The starting design was an antibody Fv seated against a helix and neighbouring loops of S-adenosylmethionine tRNA ribosyltransferase. All structures and outcomes here were computed, and none was checked by experiment.

Target sequence: MTDADIEDRIFALLALRQASVTICPSEVARSLVGEDGAWRDHMLQVRQVAQALAQHQRLRVTRGGVPVDATAPGGPIRLGLPRAEEGGAPTSDPAAAP

Starting design: VH: QVQLVQSGAEVKKPGASVKVSCKASGYTSTDYIVHWVRQAPGQGLEWVGWIIFNIGYTFYAQKFRGRVTMTRDTSISTAYMELSRLRSDDTAVYYCARTDPENYEKPFAYWGRGTLVTVSS VL: QAVLTQPPSVSGAPGQRVTISCTGSSSNISIGSPFHWYQQLPGTAPKLLIYGNNKRPSGVPDRFSGSKSGTSASLAITGLQAEDEADYYCQSTDHILLNHVFGGGTQLTVL

Numbering runs sequentially along each chain, without an antibody numbering scheme. Heavy-chain CDR-H2 gathered around F11 on the target helix and reached across to target P82, while CDR-H1 touched target A15 and A84. CDR-H3 met the target loop around Q18, and light-chain CDR-L3 covered target L16.

## Trial 1: heavy-chain 54

The first mutation was N to L at heavy-chain position 54, where asparagine had hydrogen-bonded to the backbone of target P82. Carrying leucine, the binder was predicted to bind more strongly than the start, and became the best design so far. Leucine lay against target P82 and R83, suggesting that nonpolar packing was worth more here than the hydrogen bond.

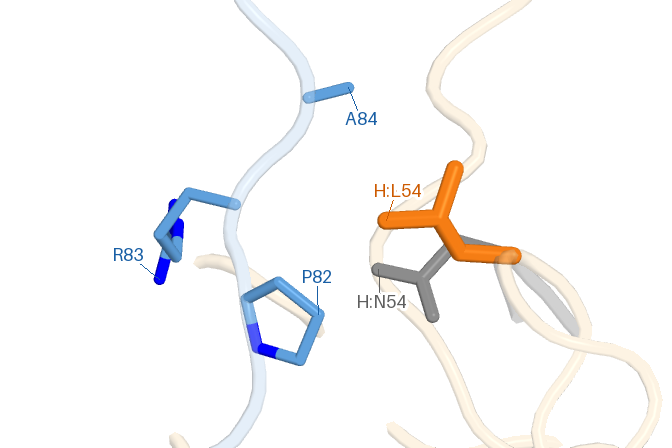
Heavy-chain N54 (gray) to L (orange), with target P82, R83 and A84 (blue). Here and below, any dashes link polar atoms that lie close in one sampled model; the text goes by what most predictions agree on, which may be fewer bonds.

## Trial 2: heavy-chain 55

Next came I to Y at heavy-chain position 55, which rested on target F11 and P82. In predicted binding, the advantage went to the best design so far, by a wide margin. The variant could not be placed reliably; perhaps the ring was too bulky.

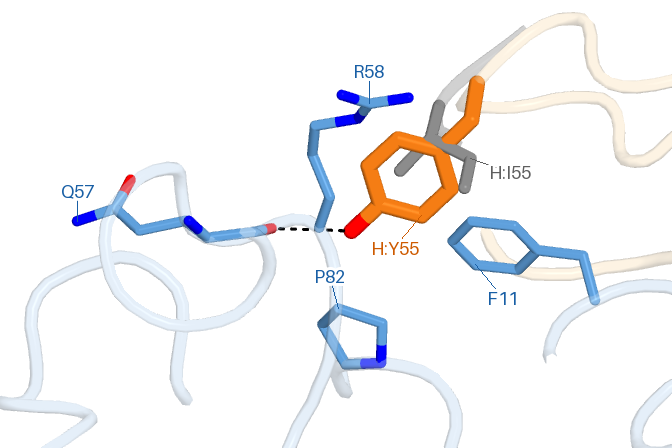
Heavy-chain I55 to Y, with target F11, R58 and P82.

## Trial 3: heavy-chain 31

D to W at heavy-chain position 31 removed an aspartate that by now formed a salt bridge with target R83, besides hydrogen-bonding to the target A84 backbone. Predicted affinity fell sharply. No dependable pose emerged, plausibly because a large neutral ring could not replace those polar contacts.

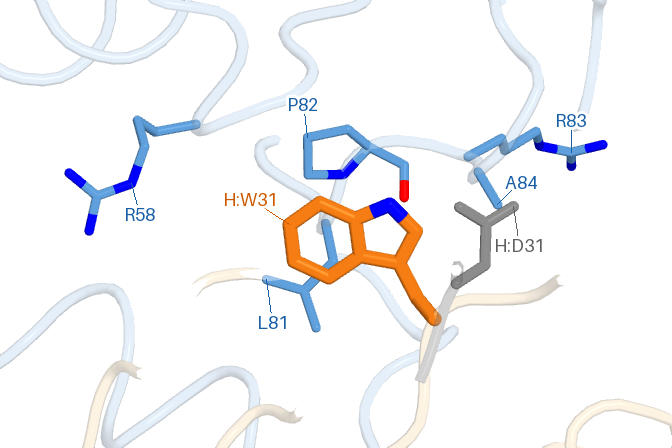
Heavy-chain D31 to W, with target P82, R83 and A84.

## Trial 4: heavy-chain 101

P to H at heavy-chain position 101 changed a CDR-H3 residue with no consistent target contact. With histidine, the modelled interaction was weaker than that of the best design so far. Histidine only grazed target R83, and the binder shifted, bringing light-chain P34 onto target Q18. These contacts did not explain the loss.

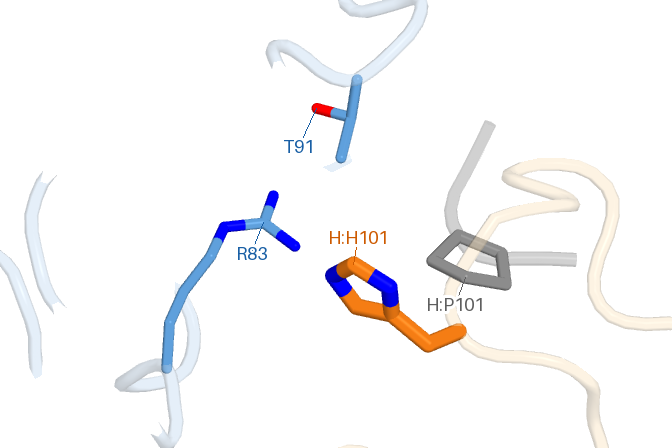
Heavy-chain P101 to H, with target R83 and T91.

## Trial 5: heavy-chain 31

D to E at heavy-chain position 31 lengthened the acid touching target R83 and A84. Predicted binding was roughly a tie, so aspartate stayed. Glutamate lost target A84 but kept the salt bridge, suggesting that a flexible acid could stand in where tryptophan could not.

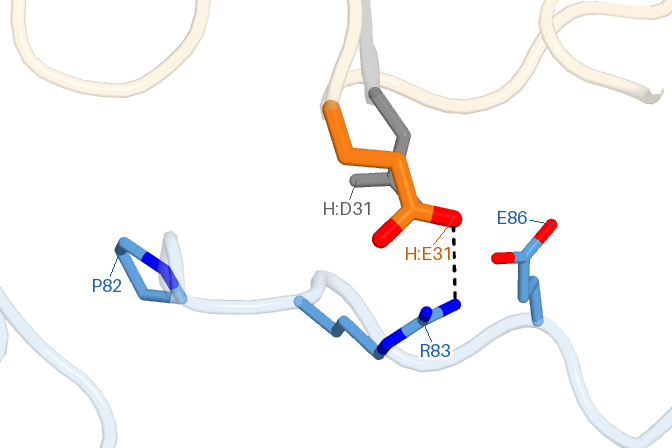
Heavy-chain D31 to E near target R83, with the old binder overlaid on the new pose.

## Trial 6: heavy-chain 107

P to A at heavy-chain position 107 replaced a proline that just brushed target Q18. Computed affinity dropped steeply, and no trustworthy pose remained. So slight a contact hardly explained this; proline may have held CDR-H3 in shape.

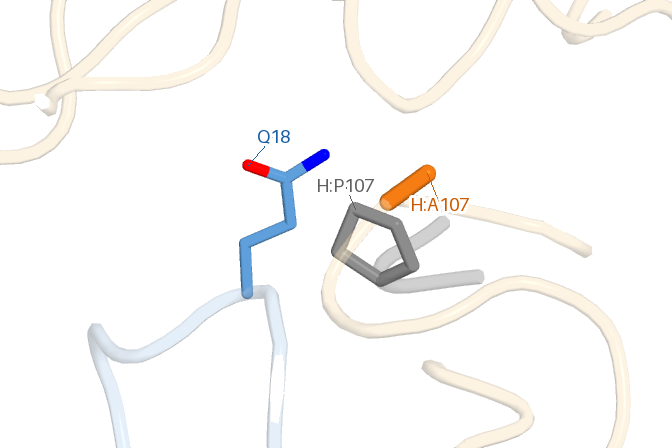
Heavy-chain P107 to A, with target Q18.

## Trial 7: heavy-chain 54

L to D at heavy-chain position 54 replaced the leucine lying against target P82 and R83. Carrying aspartate, the binder was predicted to bind far more weakly than the best design so far. Its placement was uncertain, but with both asparagine and aspartate trailing leucine, this spot seemed to prefer nonpolar surface despite the nearby arginine.

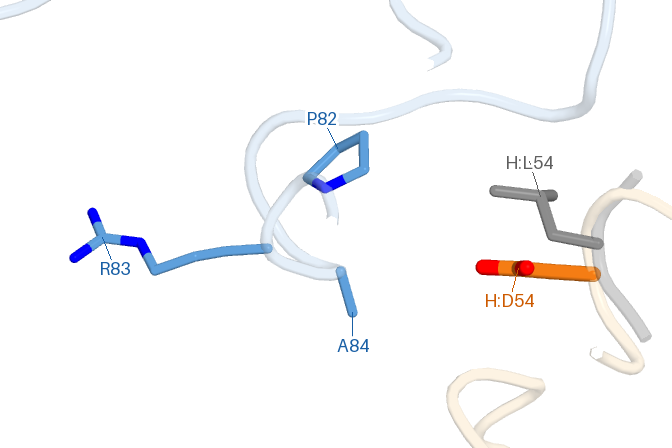
Heavy-chain L54 to D, with target P82, R83 and A84.

## Trial 8: heavy-chain 33 and 55

This trial paired I to L at heavy-chain position 33, which touched target A15, with I to V at heavy-chain position 55, over target F11 and P82. The binding prediction heavily favored the best design so far. No reliable pose resulted, and this trial alone could not apportion the loss.

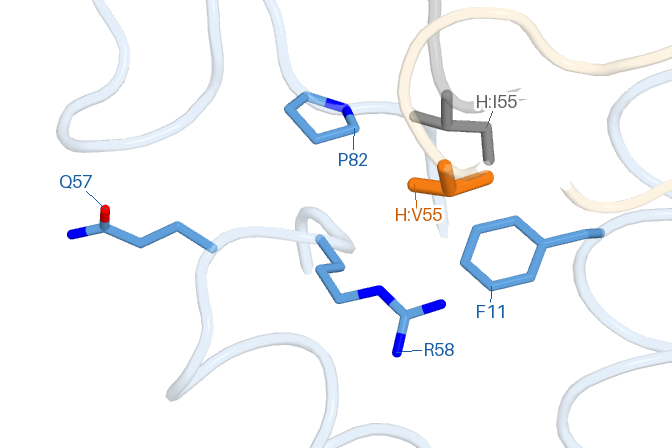
Heavy-chain I55 to V, one of the pair, with target F11 and P82.

## Trial 9: heavy-chain 55

I to V at heavy-chain position 55 then came alone, trimming one carbon from the side chain on target F11 and P82. Predicted affinity decreased greatly, again without a settled pose. Valine, perhaps too short to fill the space, was enough to account for the previous result, leaving leucine at heavy-chain 33 unjudged.

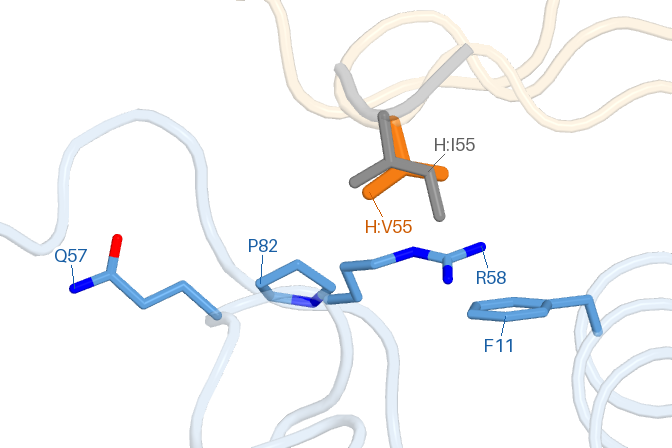
Heavy-chain I55 to V, with target F11, R58 and P82.

## Trial 10: heavy-chain 55

I to W at heavy-chain position 55 enlarged that same side chain beside target F11 and P82. With tryptophan, the computed interaction was far weaker than that of the best design so far, and the pose was unresolved. Larger and smaller replacements had both lost, suggesting a need for isoleucine's particular shape.

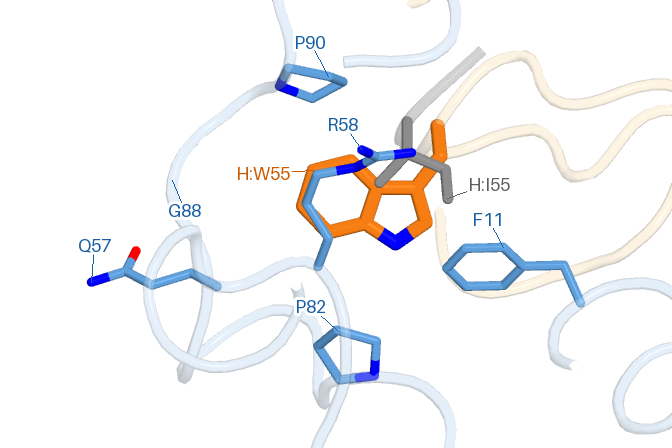
Heavy-chain I55 to W, with target F11, R58 and P82.

## Trial 11: heavy-chain 57

Y to R at heavy-chain position 57 replaced a tyrosine that lay across target E7, D8 and F11, hydrogen-bonding to D8. Predicted binding came out about even, and tyrosine stayed. Arginine formed salt bridges with both acids, but heavy-chain W50 lost contact with target A12, possibly offsetting the gain.

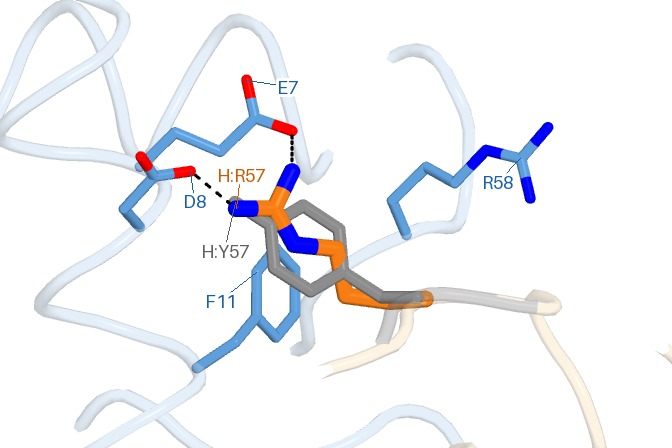
Heavy-chain Y57 to R, with target E7, D8, F11 and R58.

## Trial 12: heavy-chain 57

Y to K at heavy-chain position 57 put another base where tyrosine met target E7, D8 and F11. Predicted affinity rose greatly, making this the best design so far. Lysine bridged both acids and touched all three residues, despite the like charge of target R58 nearby, and heavy-chain I55 gained contact with that arginine. Since arginine at this position had only tied, lysine's slimmer shape probably mattered alongside its charge.

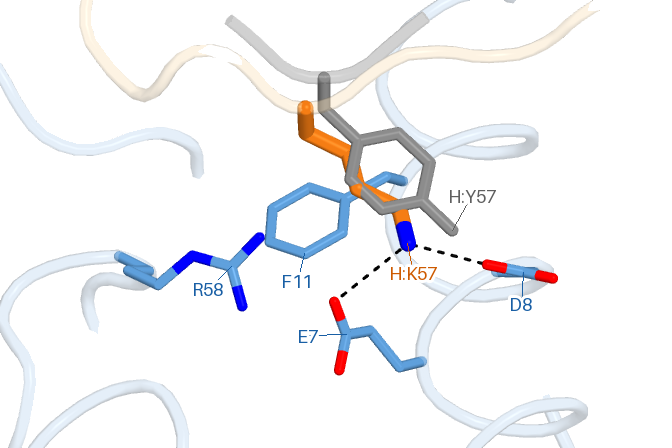
Heavy-chain Y57 to K, with target E7, D8, F11 and R58.

## Trial 13: heavy-chain 29 and light-chain 98

S to T at heavy-chain position 29, which had no regular target contact, accompanied L to D at light-chain position 98, which covered target R9, A12 and L16. Carrying both, the binder was expected to bind more weakly than the best design so far. Threonine stayed clear of the target, while aspartate traded leucine's packing for a salt bridge to target R9. Heavy-chain D31 gained a salt bridge to target R83 but lost its bond to target A84. The lost packing was the likelier cause, though neither mutation was isolated.

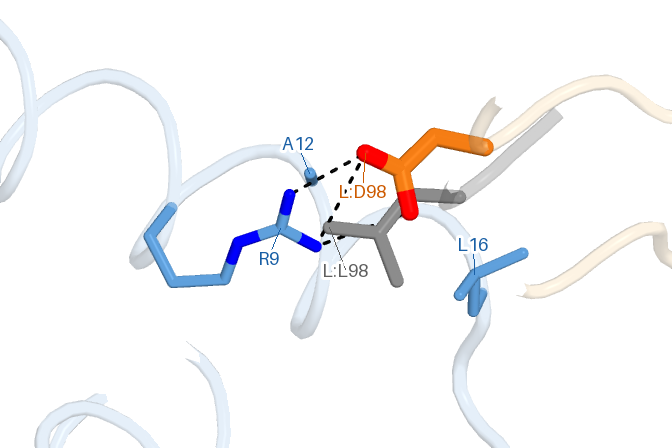
Light-chain L98 to D, with target R9, A12 and L16.

## Trial 14: heavy-chain 30 and 101

T to L at heavy-chain position 30, which skimmed target A84, came with P to I at heavy-chain position 101, which lacked a stable contact. The predicted binding advantage went to the variant, which became the best design so far. Leucine settled against target A84, while isoleucine met target L81 and R83 and made a backbone hydrogen bond to target R17. In the shifted pose, heavy-chain E102 formed a salt bridge with target R83, and light-chain T93 hydrogen-bonded to target Q18. Either mutation, or both, may have helped through fuller packing.

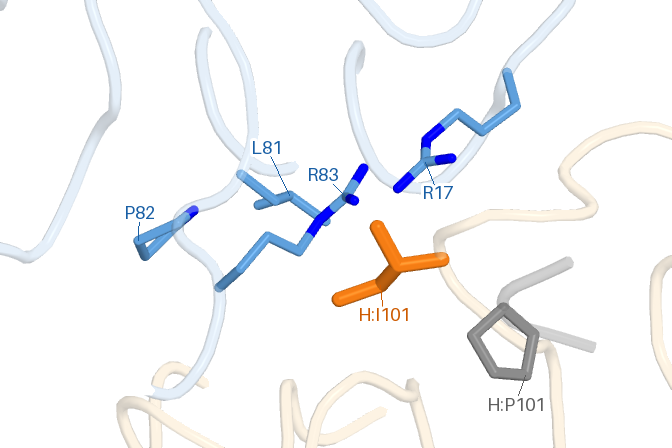
Heavy-chain P101 to I near target R17, L81 and R83, with the old binder overlaid on the new pose.

## Trial 15: heavy-chain 30 and 101

L to I at heavy-chain position 30, on target A84, was combined with I to T at heavy-chain position 101, which engaged target R17, L81 and R83. Modelled affinity decreased. The A84 contact survived, but threonine kept only target L81. The binder shifted, bringing heavy-chain I55 and K106 onto target P82 and A15 respectively, while light-chain T93 lost its bond to target Q18. The smaller, polar threonine was the likelier but unproven cause.

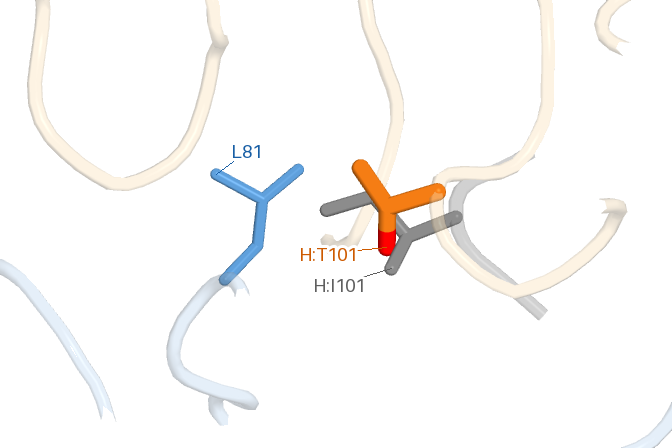
Heavy-chain I101 to T near target L81, with the old binder overlaid on the new pose.

## Trial 16: heavy-chain 30 and 55

L to I at heavy-chain position 30, on target A84, now accompanied I to W at heavy-chain position 55, on target F11 and R58. With this pair, the predicted interaction was far weaker than that of the best design so far. Tryptophan kept both neighbours, but the new isoleucine scarcely reached target A84, and light-chain T93 lost its bond to target Q18. Trial 10 pointed toward tryptophan, although both could have contributed.

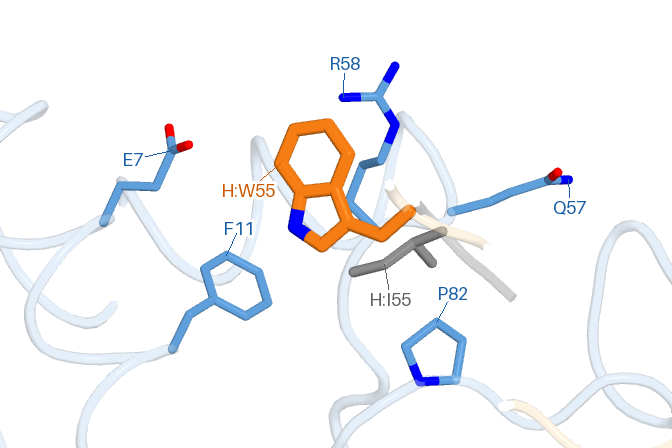
Heavy-chain I55 to W, with target F11, R58 and P82.

## Trial 17: heavy-chain 27

Y to A at heavy-chain position 27 removed a ring with no lasting target contact. Predicted binding was essentially tied, and tyrosine was retained. Alanine made no consistent contact either, so the ring seemed dispensable to the interface. Light-chain T93 again lost its bond to target Q18, suggesting that this bond alone counted for little.

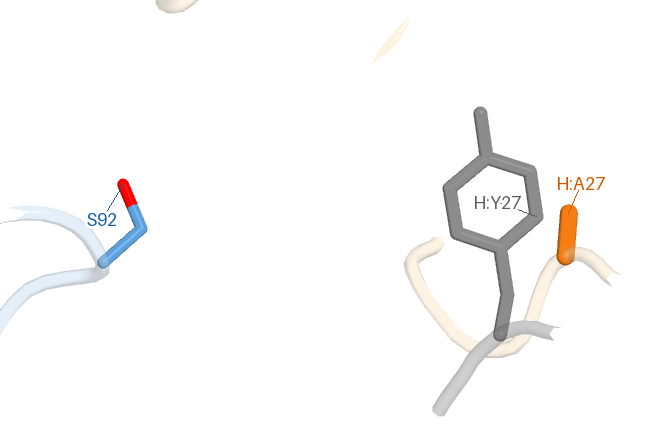
Heavy-chain Y27 to A, with target S92.

## Trial 18: heavy-chain 33 and 57

I to T at heavy-chain position 33, against target A15, came with K to Q at heavy-chain position 57, which bridged target E7 and D8 and touched F11. Predicted affinity fell a long way. Threonine lost its contact, while glutamine kept target F11 and hydrogen-bonded to target R58 but left both acids. The pose shifted, and heavy-chain Y104 came off target R17. Lost packing and lost charge were both plausible causes.

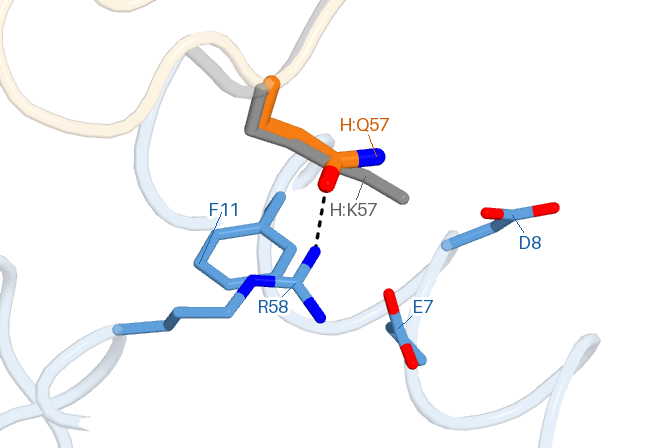
Heavy-chain K57 to Q, with target E7, D8, F11 and R58.

## The final design

The best design overall came from trial 14 and was predicted to bind far more strongly than the start, with a confidently modelled interface. Its mutations were all heavy-chain: T to L at position 30, N to L at 54, Y to K at 57 and P to I at 101.

Final design: VH: QVQLVQSGAEVKKPGASVKVSCKASGYTSLDYIVHWVRQAPGQGLEWVGWIIFLIGKTFYAQKFRGRVTMTRDTSISTAYMELSRLRSDDTAVYYCARTDIENYEKPFAYWGRGTLVTVSS VL: QAVLTQPPSVSGAPGQRVTISCTGSSSNISIGSPFHWYQQLPGTAPKLLIYGNNKRPSGVPDRFSGSKSGTSASLAITGLQAEDEADYYCQSTDHILLNHVFGGGTQLTVL

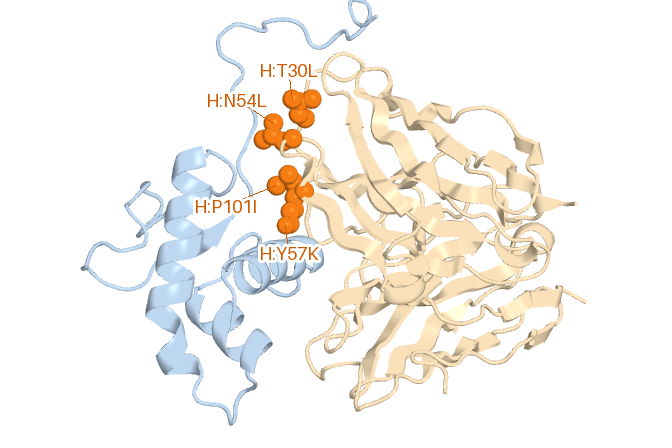
The final complex, with the target pale blue, the binder pale orange and side chains differing from the start as orange spheres.

The predictions favored a closely fitted, largely nonpolar cover for the target helix: heavy-chain I33, W50, I52 and I55 around target F11 and A15, and light-chain L98 over target A12 and L16. At the acidic patch of target E7 and D8, they favored lysine specifically at heavy-chain 57. Along target L81 to A84, they preferred leucine at heavy-chain 54, an acid at 31, and aliphatic side chains at 30 and 101, the last two supported only as a pair.

They argued against valine or aromatic rings at heavy-chain 55, aspartate at 54, tryptophan at 31, histidine at 101 and alanine in place of proline at 107. More tentatively, since the mutations came in pairs, they disfavored polar replacements at heavy-chain 33 and light-chain 98, and losing the positive charge at heavy-chain 57.